# Fitting a nanobody to a dinitrogenase iron-molybdenum cofactor protein

This site mixes hydrocarbon side chains with asparagines, a glutamate and accessible backbone. A binder must cover the greasy parts while replacing the hydrogen bonds to water that the polar groups give up. The target is a Mycoplasmatota protein annotated as dinitrogenase iron-molybdenum cofactor. All structures and binding effects here come from computation, not from experiment.

Target sequence: MLVVAIAVKDNLIAQHFGHCDYFKVYEVENNQIKNDYQIKNPPHQKGALPNFLYQNNINVVITGNLGEMAVNNLVNLGIEAIRGVEGQPEEIIKKYLNNTLESSNVICEEHQNHNH

Starting nanobody: QVQLVESGGGSVQAGGSLRLSCAASGSLSSMFRVGWFRQAPGKEREGVAALFTPTRRAYYANSVKGRFTVSLDNAKNTVYLQMNSLKPEDTALYYCAAKRPGGPGTAGPEGYDYWGQGTQVTVSA

Folding the sequences together gives this model.
């Protein structure tokens, strides 16, 4: 069972991981969604959100914007962090499962001249 | 059940390169994460690289970043660790490990379900 959480704000992927309204959680087995539910973002726990996701058995988190320290904390907890994503959760989860989800975090360390 | 077998270890002079292979008896693409660990005599086993298999995103320890590259060949069901610019400090027994989907599993050794026997890498000054 793979557990995928998408940070949500105003029915779209949240652009600020820590300021989302809730996480939309998908439980996936054999590349099929078996269950979905929501878990509310806990109040005012700066730096504690990676541990919260770990305690909720999250394997993958998908969000719009995410700092490098948060990525490192999630990876140390064994959680894959996918950032630089846009759109609605229902579309995002389908793209993730089809291995077609685009993310911008692969580019970040170099002064690369994209989209020019 | 997955069995992992490392190969490609050996002796090399500092500045040299080696490529380690980890062949699996079961599908690695059905795993969540594959990792490379190393252990020098008298030290604890430490992670050097990890690959999240669904996305093929790789993460590296600071001590090897820029020198080591992890990759997965689904057709050969094999994980590689390309080690360049080797240093005497890289001398260790190198292990391949895999984590099934689901359940908690930190980046450390405790977070992995299957382990290989290890292959020795020795880097002389």
């Amino acid at each position: 069972m793979l557990v995928v959480a998408i940070a949500v704000k105003d029915n779209l992927i949240a652009q600020h991981f820590g300021h989302c309204d809730y996480f939309k959680v998908y439980e996936v087995e054999n590349n099929q969604i078996k269950n979905d539910y929501q878990i509310k973002n806990p109040p005012h726990q700066k730096g504690a959100l990676p541990n919260f996701l770990y305690q909720n058995n999250i394997n993958v988190v998908i969000t719009g914007n995410l700092g490098e320290m948060a990525v490192n904390n999630l990876v140390n907890l064994g959680i894959e962090a996918i950032r630089g994503v846009e759109g609605q959760p229902e579309e995002i989860i389908k793209k993730y499962l089809n291995n077609t989800l685009e993310s911008s975090n692969v580019i970040c360390e170099e002064h690369q001249n994209h989209n020019h | 059940q997955v069995q992992l077998v490392e190969s490609g270890g050996g002796s090399v002079q500092a500045g040299g390169s080696l490529r380690l292979s980890c062949a699996a008896s079961g599908s690695l693409s059905s795993m969540f994460r594959v990792g490379w660990f190393r252990q020098a005599p008298g030290k604890e086993r430490e992670g050097v690289a990890a690959l999240f298999t669904p996305t093929r995103r790789a993460y590296y320890a600071n001590s090897v970043k820029g020198r080591f590259t992890v990759s997965l060949d689904n057709a050969k069901n094999t994980v590689y660790l390309q080690m360049n610019s080797l240093k005497p400090e890289d001398t260790a027994l190198y292990y391949c490990a895999a984590k099934r989907p689901g359940g908690p599993g930190t980046a450390g050794p405790e977070g992995y379900d299957y382990w290989g026997q290890g292959t020795q890498v020795t880097v002389s000054a």

Numbering runs sequentially along each chain, without an antibody numbering scheme. Each design is compared with the parent sequence, the best found up to that point.

## Contacts from CDR2 and CDR3

The first design, p.Tyr59Phe/p.Ala107Glu, is predicted to weaken binding. In the parent, Tyr59 rests on target Val75, while Ala107 touches target Asn76 and shares a backbone hydrogen bond with it. The variant has no reliable binding geometry, so neither the missing hydroxyl nor the added charge can be singled out.

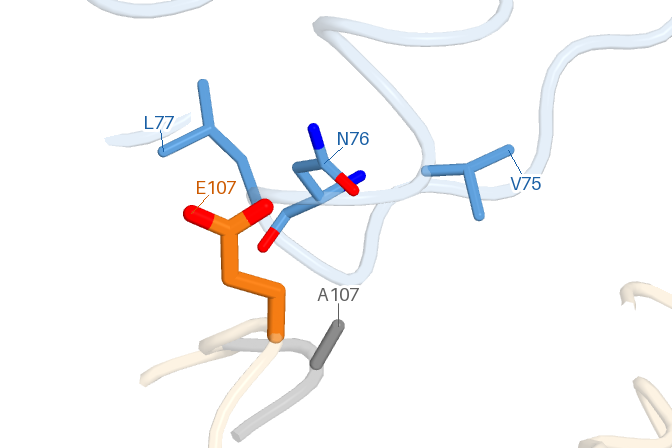
The p.Ala107Glu variant is overlaid on the parent pose near target Val75, Asn76 and Leu77, with the old side chain gray, the new one orange and target residues blue. Throughout, dashed lines are the polar contacts of just the one model drawn; the discussion ignores those that don't recur across predictions.

Next, p.Pro54Arg/p.Ala107Phe is predicted to strengthen binding. Pro54 only grazes the target, whereas arginine lies against target Tyr96 and Leu97 and hydrogen-bonds to Asn31, Asn99 and the Leu97 backbone. Its long stem and polar tip seem well matched to this mixed patch. As the pose shifts, Phe107 trades alanine's contacts for packing on target Val75. Either replacement could be responsible, and both enter the parent sequence.

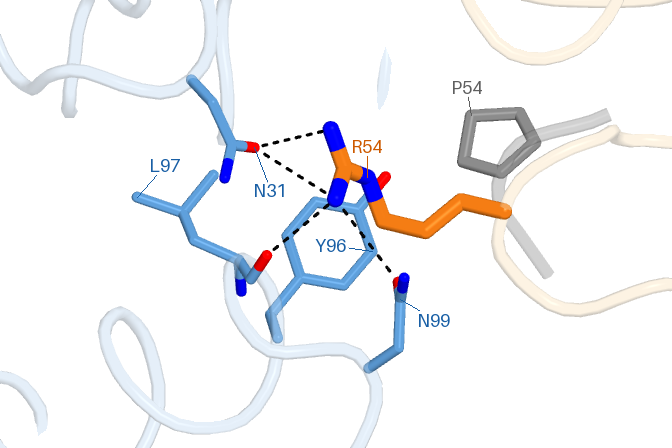
The p.Pro54Arg replacement is shown with target Asn31, Tyr96, Leu97 and Asn99.

The pair p.Arg54Ser/p.Gly105Asn is predicted to be very harmful. Serine loses arginine's hydrogen bonds and only brushes target Glu80 and Tyr96. Unlike the loosely touching glycine, Asn105 packs on target Tyr54 and Gly78 and hydrogen-bonds to Asn59 and the Ile58 backbone. However, the pose moves, bringing binder Arg57 near the like-charged target Arg83. New hydrogen bonds need not repay losses elsewhere.

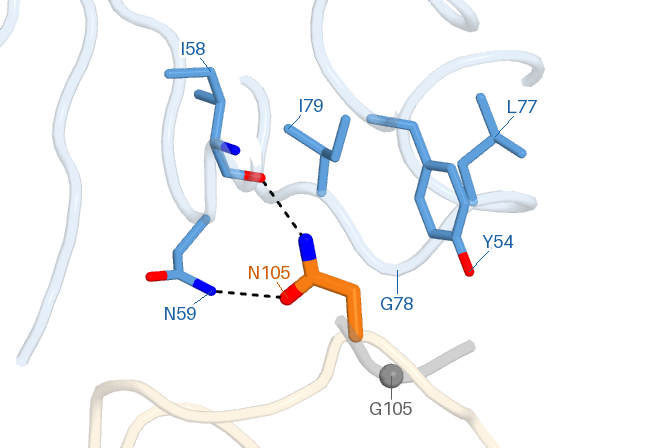
The p.Gly105Asn replacement is shown with target Tyr54, Ile58, Asn59, Leu77, Gly78 and Ile79.

## The aromatic side chains and their surroundings

In CDR1, p.Phe32Tyr is predicted to weaken binding. Phenylalanine packs against target Leu2, Asn59 and Val60. Tyrosine gives up Val60 and adds hydrogen bonds to the target backbone at Asn59, Gly78 and Glu80. These may not cover the cost of stripping water from a hydroxyl and disturbing the packing.

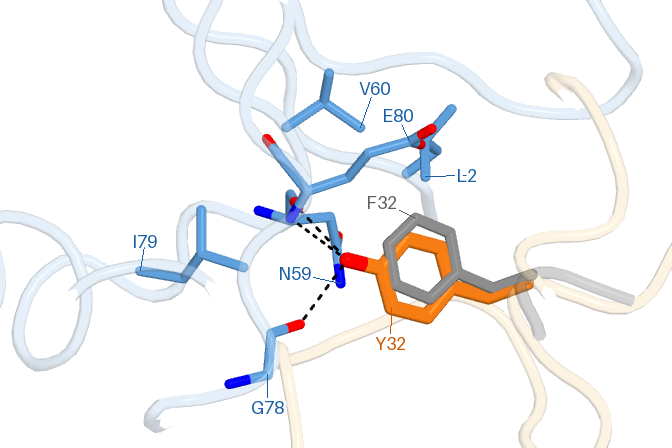
The p.Phe32Tyr replacement is shown with target Leu2, Asn59, Val60, Gly78, Ile79 and Glu80.

With p.Phe52Leu/p.Gly105Asp, binding is predicted to weaken sharply. The parent's Phe52 lies on target Glu80, and Gly105 skims target Tyr54, Leu77 and Gly78. No dependable pose emerges for the variant. Losing the flat ring could matter, as could placing a charge where there was no side chain.

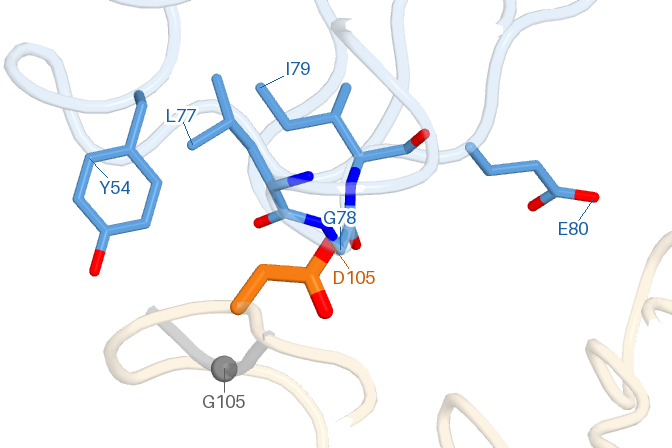
The p.Gly105Asp variant is overlaid on the parent pose near target Tyr54, Leu77, Gly78, Ile79 and Glu80.

The single replacement p.Tyr59Arg is predicted to be harmful. Where tyrosine packs on target Val75, arginine makes only glancing contact with Val75 and Asn76. The binder shifts, and its Arg54 loses hydrogen bonds to target Asn31 and Leu97. A flexible, charged chain appears to be a poor substitute for the ring.

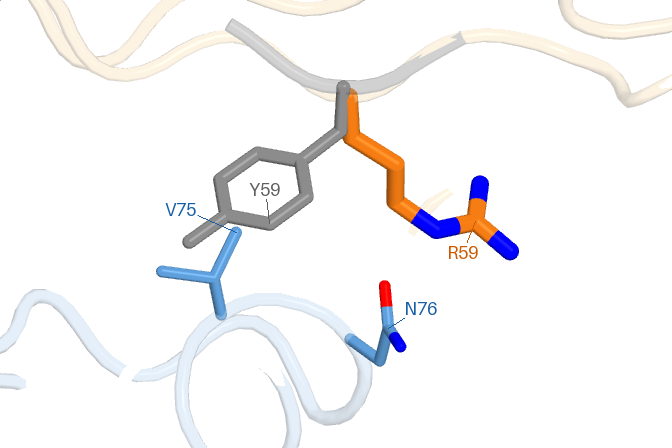
The p.Tyr59Arg replacement is shown near target Val75 and Asn76, with the parent overlaid on the new pose.

The design p.Phe52Tyr/p.Thr106Arg is predicted to be harmless, though it brings no gain and is not kept. Tyr52 still packs on target Glu80, and Arg106 meets target Leu77 as threonine does. Preserving the ring and some hydrocarbon at these positions may be enough.

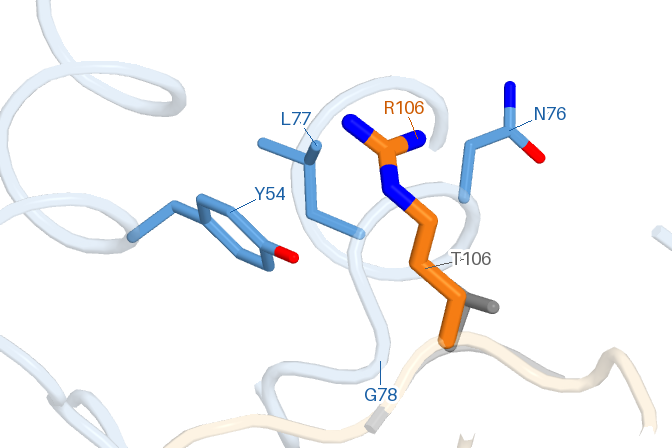
The p.Thr106Arg replacement is shown with target Tyr54, Asn76, Leu77 and Gly78.

## Along CDR3 and across to CDR2

On its own, p.Pro104Lys is predicted to be helpful. Proline packs on target Tyr54. Lysine keeps that contact and reaches target Gln55, adding packing and a hydrogen bond. Its hydrocarbon stem plausibly takes over proline's role while its amino group finds a polar partner. Lys104 joins the parent sequence.

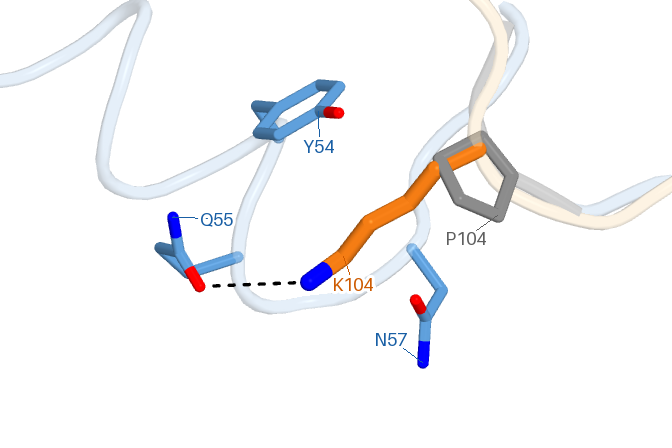
The p.Pro104Lys replacement is shown with target Tyr54, Gln55 and Asn57.

Further along the loop, p.Pro109Val is predicted to be harmless, leaving the outcome about the same. Neither residue has a lasting contact with the target, and the parent keeps its proline.

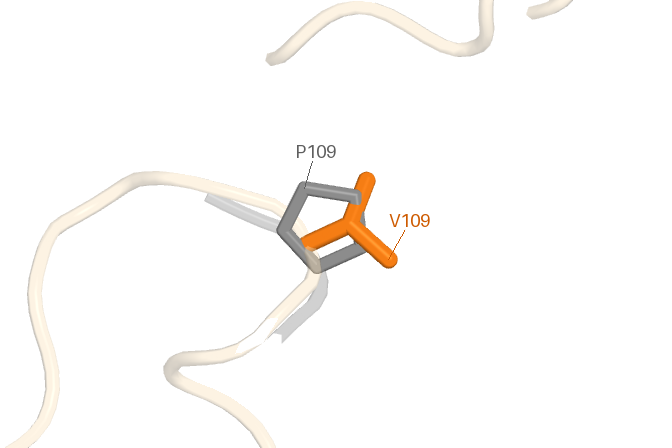
The p.Pro109Val replacement is shown, with no target residue near enough to draw.

The combination p.Arg54Val/p.Lys104Ser is predicted to weaken binding greatly. It shortens both the arginine that reaches target Asn31 and Asn99 and the lysine that reaches target Tyr54 and Gln55. The variant cannot be placed with confidence. Lost reach is a plausible cause, though the two effects cannot be separated.

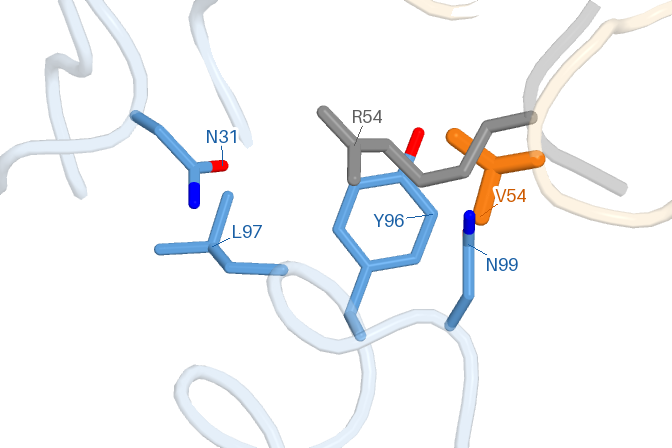
The p.Arg54Val replacement is shown with target Asn31, Tyr96, Leu97 and Asn99.

The design p.Phe52Asn/p.Gly103His is predicted to be highly harmful. It removes the ring lying on target Glu80 and adds bulk where the Gly103 backbone hydrogen-bonds to target Asn59. Either might disrupt the fit, but the pose is too uncertain to tell.

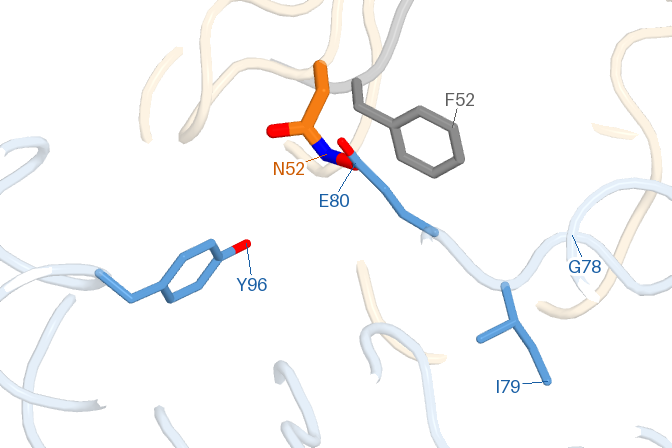
The p.Phe52Asn replacement is shown with target Gly78, Ile79, Glu80 and Tyr96.

For p.Tyr59Asn/p.Gly102Pro, binding is predicted to weaken severely. The ring on target Val75 is lost, and a glycine that lightly touches target Met1, Leu2 and Asn59 becomes a rigid proline, which may distort the loop. No trustworthy model of the complex is available to distinguish these causes.

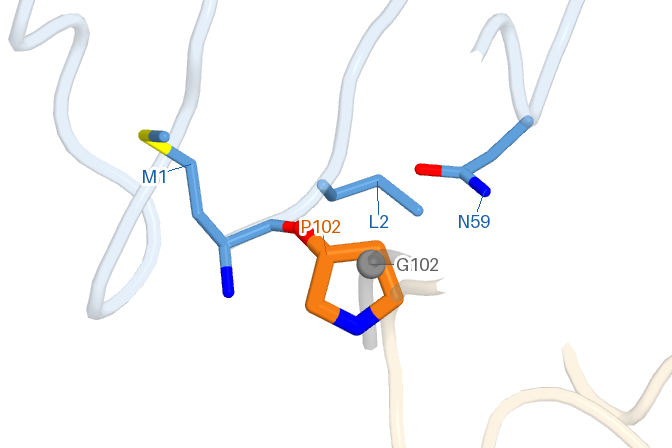
The p.Gly102Pro replacement is shown with target Met1, Leu2 and Asn59.

## The periphery and core of the interface

The pair p.Ser30Gly/p.Lys99Gln is predicted to strengthen binding greatly. Neither position touches the target steadily, before or after. Elsewhere, binder Phe52 gains target Ile79, and Phe107 moves from target Val75 to Asn76, where it packs and forms a backbone hydrogen bond. Binder Arg33 and Thr106 lose their contacts with target Gly78 and Leu77. The loops may settle differently, but the contacts do not explain so large a gain. Both replacements are carried forward.

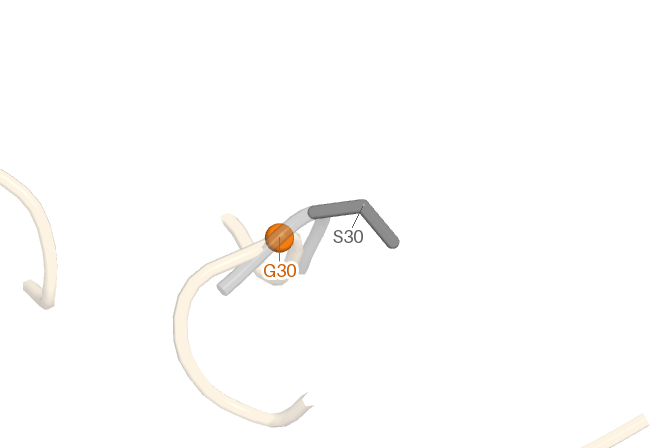
The p.Ser30Gly replacement is shown, with no target residue within drawing range.

The design p.Phe32Lys/p.Arg54Trp is predicted to be very harmful, and it yields no credible pose. A charge replaces the ring packed on target Leu2 and Val60, probably a poor match. Tryptophan, although large, is unlikely to reproduce arginine's spread of hydrogen bonds to target Asn31, Leu97 and Asn99.

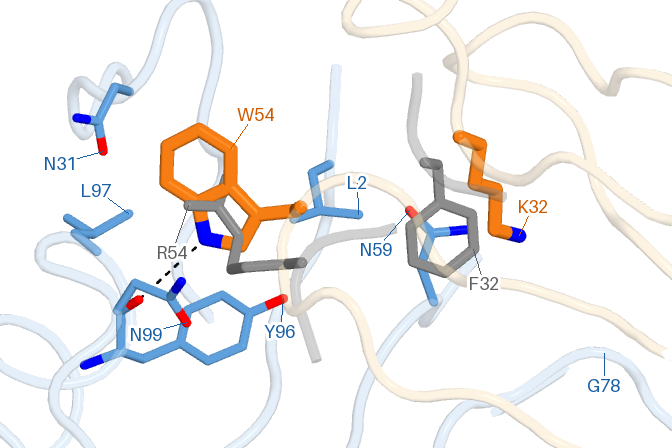
The p.Phe32Lys/p.Arg54Trp replacements are shown with target Leu2, Asn31, Asn59, Gly78, Tyr96, Leu97 and Asn99.

The replacement p.Tyr59Val is predicted to weaken binding substantially. Valine still packs on target Val75, but binder Phe107 loses its packing on target Asn76. Binder Arg57 also loses its hydrogen bond to target Ser103 and approaches the positive target Arg83. Tyrosine may therefore help position its neighbors as well as supply a hydrophobic contact.

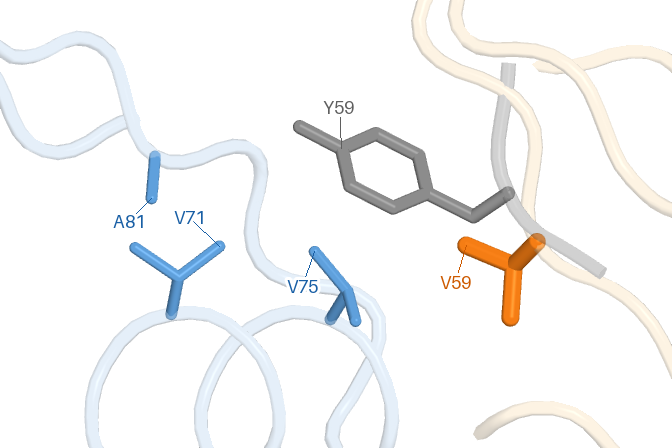
The p.Tyr59Val replacement is shown with target Val71, Val75 and Ala81.

## What this target wants

The best design carries p.Ser30Gly/p.Pro54Arg/p.Lys99Gln/p.Pro104Lys/p.Ala107Phe. It has a confidently modelled interface and is predicted to bind far better than the starting nanobody.

Final sequence: QVQLVESGGGSVQAGGSLRLSCAASGSLSGMFRVGWFRQAPGKEREGVAALFTRTRRAYYANSVKGRFTVSLDNAKNTVYLQMNSLKPEDTALYYCAAQRPGGKGTFGPEGYDYWGQGTQVTVSA

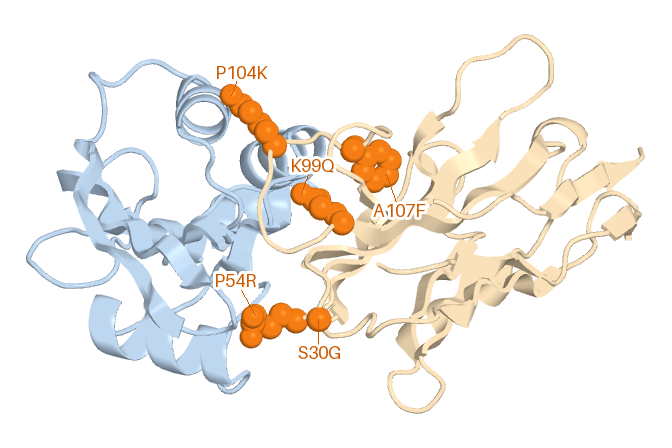
The final complex is shown with the target pale blue, the binder pale orange and the side chains that differ from the start as orange spheres.

The predictions favor aromatic side chains at the binder's core contacts: Phe32 on target Leu2 and Val60, phenylalanine or tyrosine at 52 on target Glu80, and Tyr59 on target Val75. They also favor long side chains with polar tips, namely Arg54 beside target Asn31, Tyr96, Leu97 and Asn99, and Lys104 on target Tyr54. The lysine's hydrogen bond to Gln55 does not persist in the final model.

Binder Thr55 and Arg57 hydrogen-bond to target Glu80 and Ser103, although neither is varied here. The backbone of binder Pro101, Gly103 and Phe107 bonds to target Met1, Asn59 and Asn76, respectively. Gly30 and Gln99 are favored as a pair, despite making no steady contact.

The predictions argue against adding polarity at binder position 32 or replacing Tyr59. With less certainty, because these changes come only in pairs, they also discourage replacing Arg54, removing the ring at 52, or adding side chains to the glycines at 102, 103 and 105.